# Tuning a minibinder against a UPF0122 protein

Our binder covers a mostly helical surface on KHZ95_06145, a UPF0122 protein from Eubacteriales, where tyrosines and leucines lie among charged and polar side chains.

Here is the target: MDKIYHITLLLDFYGELLTEKQRSVMSSYYFDDYSLNEIAEEHSITRQAVQDMIKRTEKLLNQYEEKLMLVDKYLNRKNKVDMALNEIDALINEGNDKLLQVRSLVSGILD

And here is the starting 64-residue minibinder: MRILRRMADLIEKYIRGELTEEEAKDRLKELVKYYKYMHGLSDEEARNVYAVFYIAIEEYKKSQ

Here is the predicted structure of the unmutated complex.
Amino acid sequence: MDKIYHITLLLDFYGELLTEKQRSVMSSYYFDDYSLNEIAEEHSITRQAVQDMIKRTEKLLNQYEEKLMLVDKYLNRKNKVDMALNEIDALINEGNDKLLQVRSLVSGILD
Amino acid sequence: MRILRRMADLIEKYIRGELTEEEAKDRLKELVKYYKYMHGLSDEEARNVYAVFYIAIEEYKKSQ
Repeated sequence: MDKIYHITLLLDFYGELLTEKQRSVMSSYYFDDYSLNEIAEEHSITRQAVQDMIKRTEKLLNQYEEKLMLVDKYLNRKNKVDMALNEIDALINEGNDKLLQVRSLVSGILD
Repeated sequence: MRILRRMADLIEKYIRGELTEEEAKDRLKELVKYYKYMHGLSDEEARNVYAVFYIAIEEYKKSQ
């Protein structure tokens, strides 16, 4: 799995447990694509301190996931939904248009 | 997750001095009890929620 995608999931599930500074730095880096230097200027700290904070926060997010497995549980549910959608799509391709509404409901489970 | 939001609220109250550590633990125990009943959390899952709470408290302390 793509590392950046995995970290964005960790941030979505566990971001409320981070300090405000950790959330701001991680959001700027992973969601807003700011450079380390830009983040360092914004927070009045060194580039190395930003890098250290990002690395430590990633480790912290992984510690939370080790205990709660929220990302893993989500990915397993997503897998099941994707498999169901594949079967539904096959039946729609065979002409069963009534399944279009069912497809919409199933795809919405992950929303 | 609603439990994580409520945990964060407890941690903030403890850090601000609005709750003692024991008061925060007691509130967490009630929160975990509620979620065990409502969502069927195992004893191990409940212990892991408590472990996350203490990891987060230590991180907030370091950020001071």

The binder meets this surface with its first and third helices. Every structure and outcome here is computed, with predicted complexes judged at their interface, and nothing is measured. Each trial modifies the best design so far, which we call the template.

## Trial 1: R5E+N48K

We begin with binder Arg5, in helix 1, which forms a salt bridge and a backbone hydrogen bond with target Glu16. Asn48, in helix 3, hydrogen-bonds to the backbone of target Lys67. The R5E+N48K pair severely compromises predicted affinity, leaving no reliable pose. Each substitution could set like charges together, but we cannot apportion the blame.

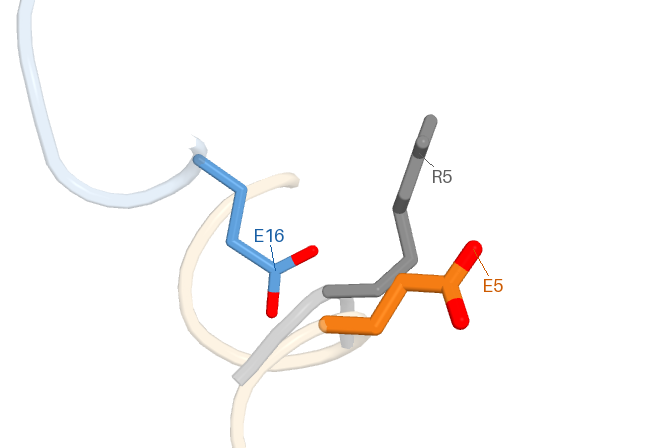
R5E beside target Glu16, with the old side chain gray, the new one orange and target residues blue. Each close-up shows one of several predicted models, with close polar atoms joined by dashes; the text goes by what most predictions agree on, which may be fewer bonds.

## Trial 2: D9Q

Binder Asp9, in helix 1, has no lasting contact with the target. If we introduce D9Q, we see looser predicted binding. Glutamine finds no partner either, so the contacts do not explain the loss.

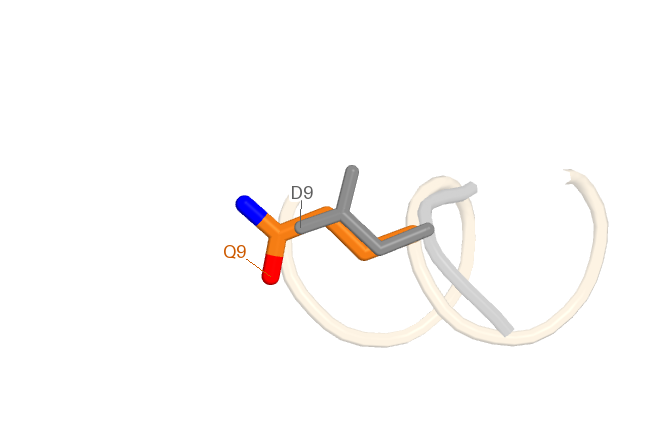
D9Q, with no target residue near enough to draw.

## Trial 3: V52R

Binder Val52, in helix 3, nestles against target Tyr64, Lys67 and Leu68. V52R is a major setback for predicted binding, and the binder's placement becomes uncertain. This largely nonpolar patch probably suits a compact hydrocarbon better than a long, charged side chain.

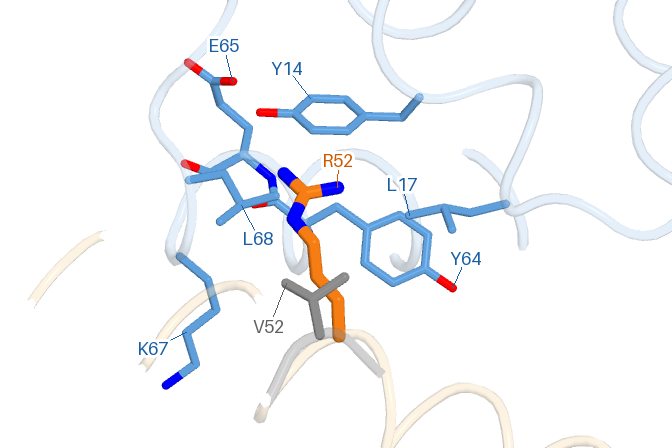
V52R laid onto the template's pose, among target Leu17, Tyr64, Lys67 and Leu68.

## Trial 4: A8S+V52N

Now we pair that valine with binder Ala8, which rests against target Glu16 from helix 1. After A8S+V52N, predicted affinity is far lower, with no dependable pose. Asparagine is near valine's size, so polarity may be the trouble, although the serine could contribute.

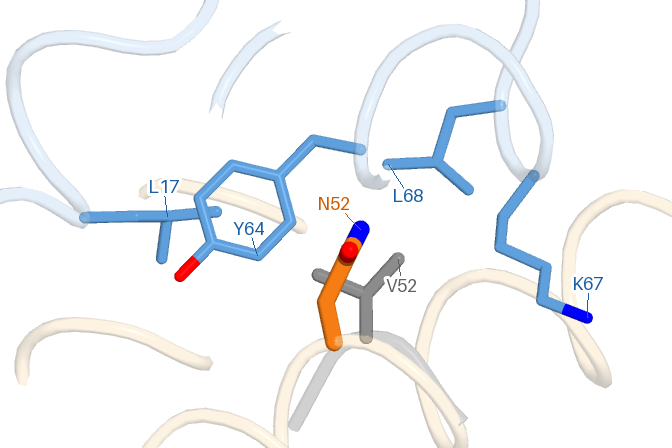
V52N superimposed on the template's pose, near target Tyr64, Lys67 and Leu68.

## Trial 5: E59Q

Binder Glu59, in helix 3, hydrogen-bonds to target Gln22 and leans on Leu60. The E59Q change hurts predicted binding. Glutamine keeps the leucine contact but loses the hydrogen bond. Since the shape hardly changes, the charged carboxylate seems to matter.

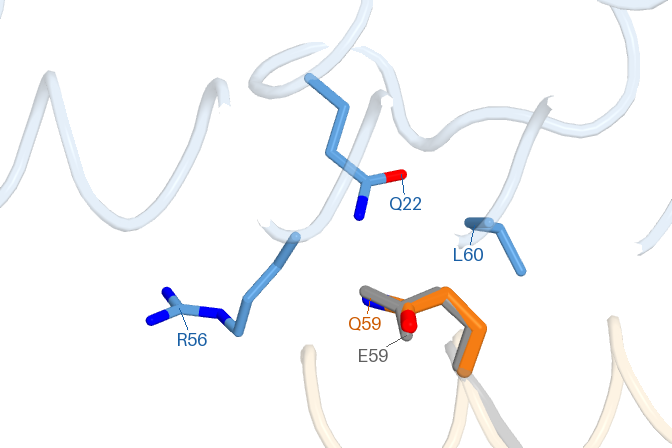
E59Q with target Gln22, Arg56 and Leu60.

## Trial 6: S63E

At the end of helix 3, binder Ser63 only grazes target Thr19. Carrying S63E, the modelled complex appears more stable than the template. Glutamate lies against Thr19 and hydrogen-bonds to it, probably thanks to its longer reach. This becomes our template.

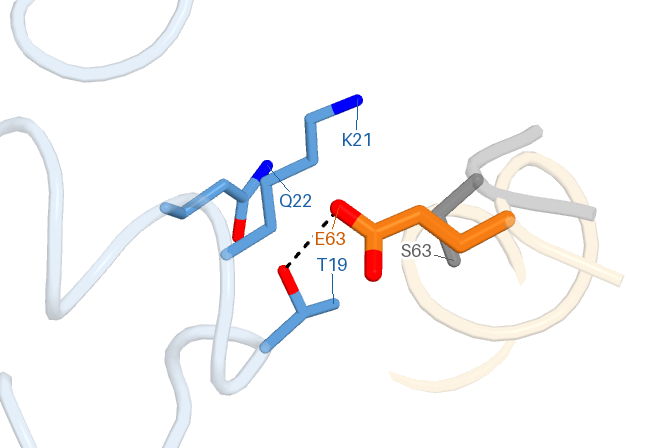
S63E near target Thr19, Lys21 and Gln22.

## Trial 7: L4E+E59A

In this template, binder Leu4, in helix 1, sits against target Tyr14 and Leu17, while Glu59 adds a salt bridge with target Arg56 to its earlier contacts. L4E+E59A sharply compromises predicted affinity. Glu4 touches target Leu70 instead, and Ala59 keeps only Leu60. Lost nonpolar packing and lost polar bonds could both contribute.

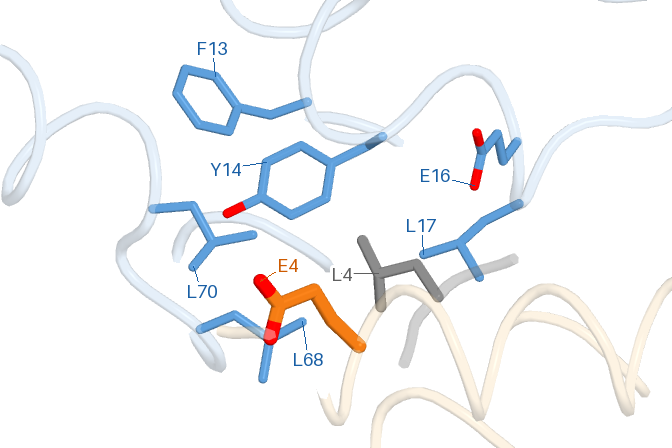
L4E among target Tyr14, Glu16, Leu17 and Leu70.

## Trial 8: N48Y+V52Y

We return to binder Asn48, bonded to the target's Lys67 backbone, and Val52, against Tyr64, Lys67 and Leu68. If we introduce N48Y+V52Y, we see much looser predicted binding and no trustworthy pose. The two rings may be too bulky for this close approach.

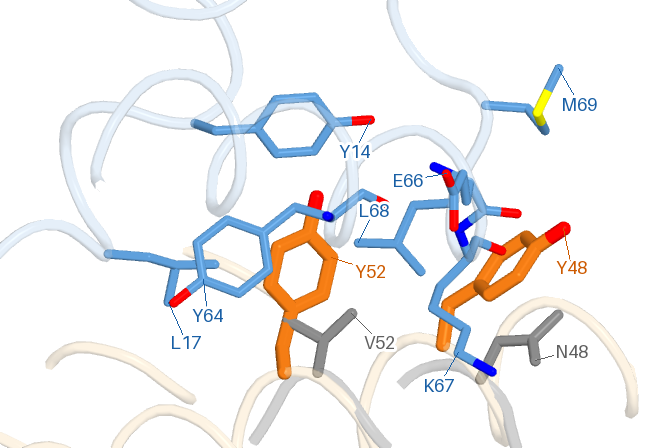
N48Y+V52Y overlaid on the template's pose, near target Tyr64, Lys67 and Leu68.

## Trial 9: L4K+K62R

Binder Leu4 contacts target Tyr14 and Leu17, whereas Lys62, in helix 3, has no regular partner. L4K+K62R is a large setback for predicted binding. Lys4 trades its old neighbors for target Leu68 and Leu70, a salt bridge with Glu16 and a hydrogen bond to the Phe13 backbone. Arg62 approaches the like-charged target Arg56. Displaced packing, repulsion or both may outweigh the new bonds.

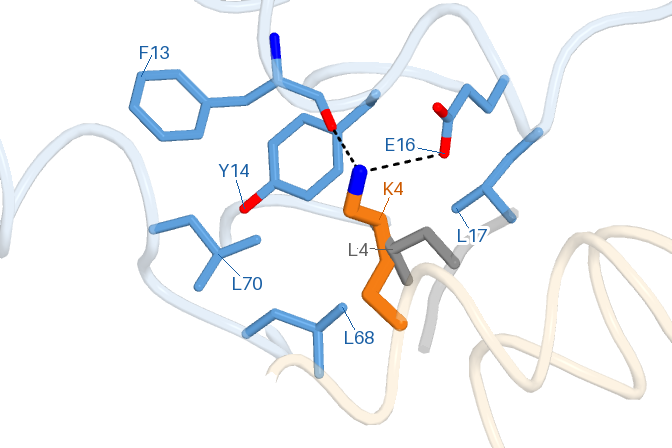
L4K with target Phe13, Glu16, Leu68 and Leu70.

## Trial 10: I55L+A56S

Binder Ile55 and Ala56, in helix 3, both touch target Tyr64. After I55L+A56S, predicted affinity is much lower. Leu55 reaches target Gln63 as well as Tyr64, and Ser56 hydrogen-bonds to Tyr64. But binder Tyr60 loses its hydrogen bond to target Leu18 and its contact with Thr19, and binder Glu45 parts from target Lys73. The helix may have shifted.

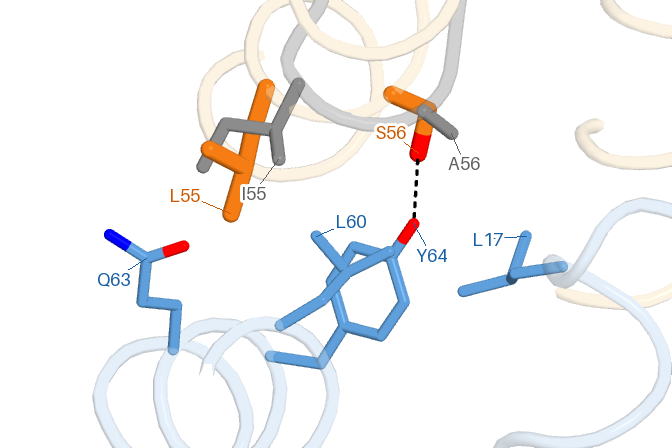
I55L+A56S beside target Leu60, Gln63 and Tyr64.

## Trial 11: E45Y+E63H

At opposite ends of helix 3, binder Glu45 forms a salt bridge with target Lys73, and Glu63 hydrogen-bonds to target Thr19. The E45Y+E63H change badly hurts predicted binding. Tyr45 settles on target Leu68, and His63 bonds to target Arg56 instead of Thr19. These new partners apparently cannot compensate for the old.

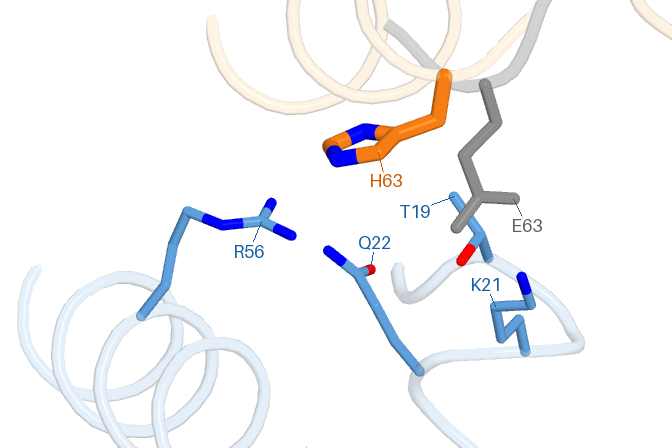
E63H near target Thr19, Gln22 and Arg56.

## Trial 12: A8Q+A56E

Binder Ala8 brushes target Glu16 and Leu17, and Ala56 touches target Tyr64. Carrying A8Q+A56E, the modelled complex appears far less stable than the template, and its arrangement is uncertain. There may be little room for longer polar side chains at one or both sites.

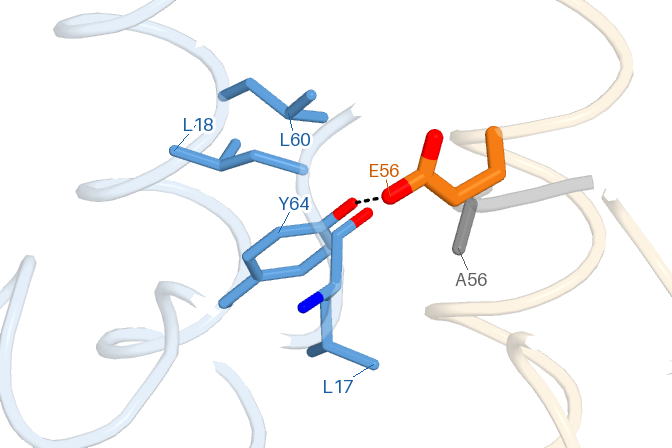
A56E with target Leu17, Leu18, Leu60 and Tyr64.

## Trial 13: A56F+E59T

We stay with binder Ala56, against target Tyr64, and add Glu59, which engages target Gln22, Arg56 and Leu60. A56F+E59T compromises predicted affinity. Phe56 contacts Thr19 of the target instead, Thr59 keeps only Leu60, and binder Leu4 leaves target Tyr14 and Leu17. Every replacement of Glu59 has lacked its polar bonds, though here the bulky ring may share responsibility.

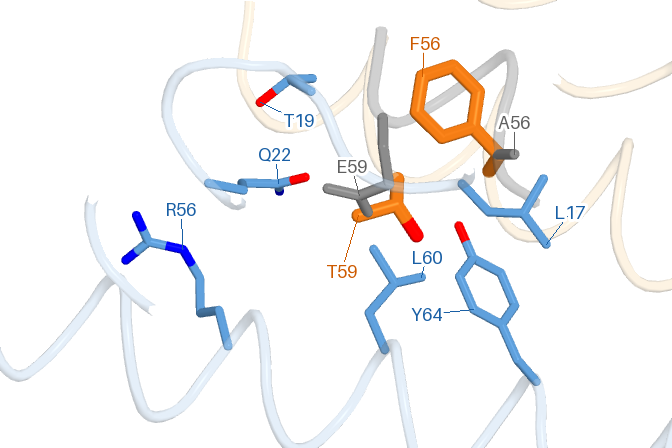
A56F+E59T among target Thr19, Gln22, Arg56 and Tyr64.

## Trial 14: Y60K

From helix 3, binder Tyr60 covers the target's loop residues Leu18 and Thr19 and hydrogen-bonds to the Leu18 backbone. If we introduce Y60K, we see looser predicted binding. Lysine touches target Leu17 and Thr19 and bonds to the Glu16 backbone, while binder Arg5 loses its own bond there. Losing the ring and bringing positive charge near target Arg23 are plausible costs.

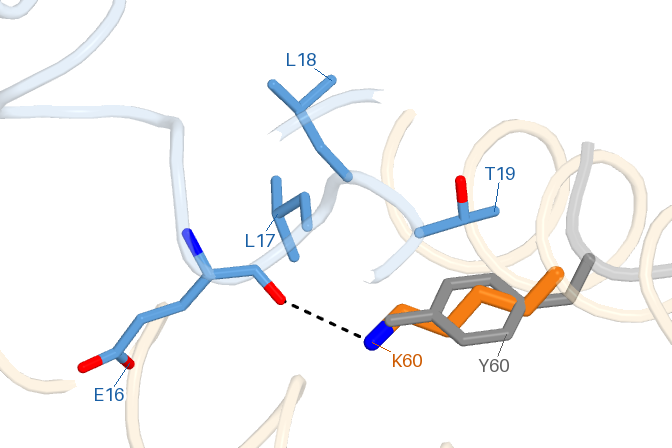
Y60K alongside target Glu16, Leu17, Leu18 and Thr19.

## Trial 15: E45Y+N48R

Binder Glu45 pairs with target Lys73, and Asn48 with the Lys67 backbone. E45Y+N48R is roughly neutral for predicted binding, so we keep the template. Tyr45 lies on target Leu68 and bonds to its backbone, perhaps offsetting the lost interactions, while Arg48 still touches Lys67. Tolerance of Tyr45 here points suspicion at His63 in trial 11, without proving it.

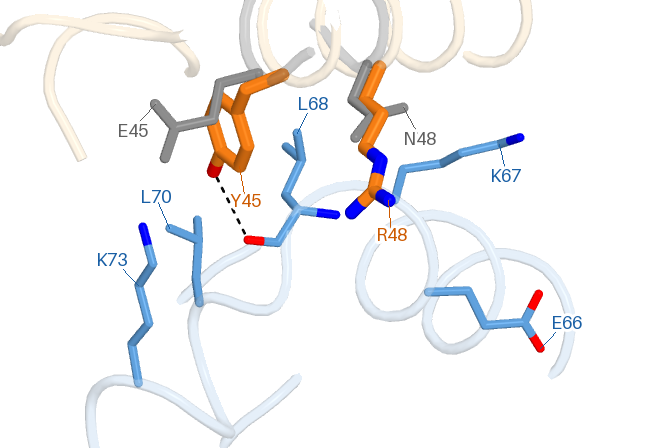
E45Y+N48R near target Lys67, Leu68 and Lys73.

## Trial 16: A51E+K62A

Binder Ala51, in helix 3, touches target Lys67, while Lys62 has no consistent contact. After A51E+K62A, predicted affinity is higher. Glu51 keeps the packing and adds a salt bridge with Lys67. Ala62 remains unpartnered, and binder Ala56 slips off target Tyr64. The bridge is a likely reason, but removing a positive charge may also help. Both substitutions enter the template.

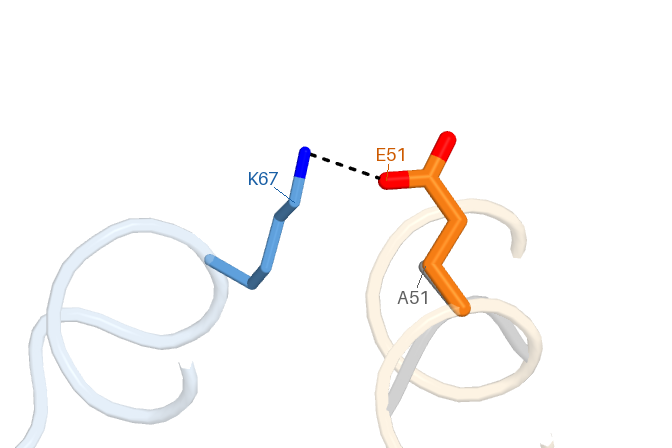
A51E beside target Lys67.

## Trial 17: M1S

Binder Met1, ahead of helix 1, just skims target Leu70. The M1S change is about neutral for predicted binding, and the template stands. Serine only brushes target Glu16, suggesting that this terminus contributes little.

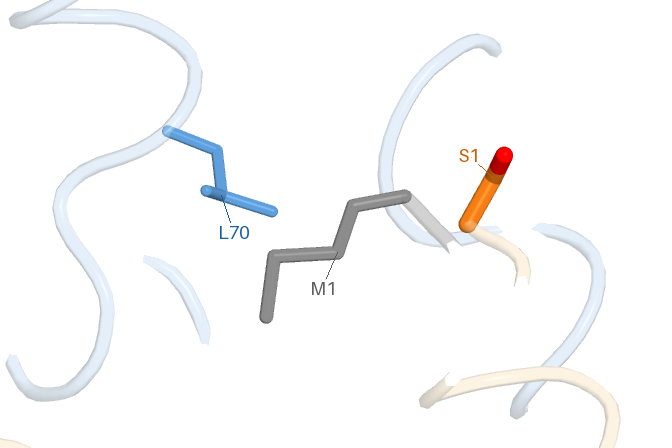
M1S near target Leu70.

## What this target wants

The best design comes from trial 16 and carries A51E+K62A+S63E. It has a confidently modelled interface and far better predicted binding than the start.

Its sequence is: MRILRRMADLIEKYIRGELTEEEAKDRLKELVKYYKYMHGLSDEEARNVYEVFYIAIEEYKAEQ

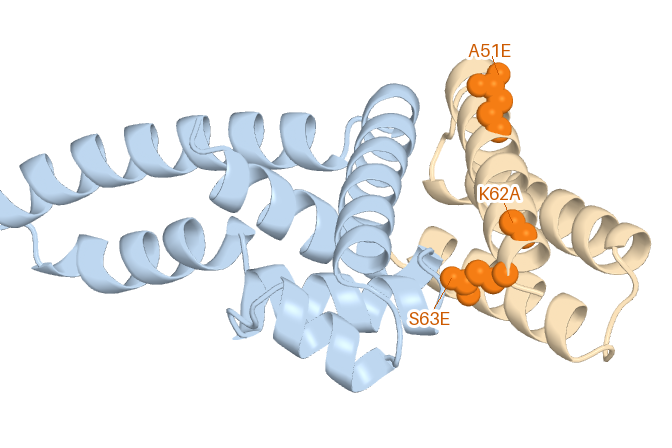
The final complex, with the target pale blue, the binder pale orange and side chains changed from the start as orange spheres.

The predictions favor a nonpolar center: binder Val52 and Ile55 against target Tyr64, a small alanine at binder position 56, and binder Leu4 against target Tyr14 and Leu17. Binder Tyr60 suits the target loop at Leu18 and Thr19, offering both a ring and a hydrogen bond.

Around that center, they favor complementary polar partners. Binder Glu51 meets target Lys67, Glu59 meets Gln22 and Arg56, Glu63 meets Thr19, and Arg5 meets Glu16. Binder positions 1, 45 and 48 allow some variation, while Asp9 is favored for reasons the contacts leave open.

The predictions disfavor bulky or polar residues at binder position 52, charge at 4, loss of the carboxylate at 59, and lysine at 60. Positive charge near the target's arginines also looks risky. Much of this rests on paired substitutions, so individual roles remain inferences.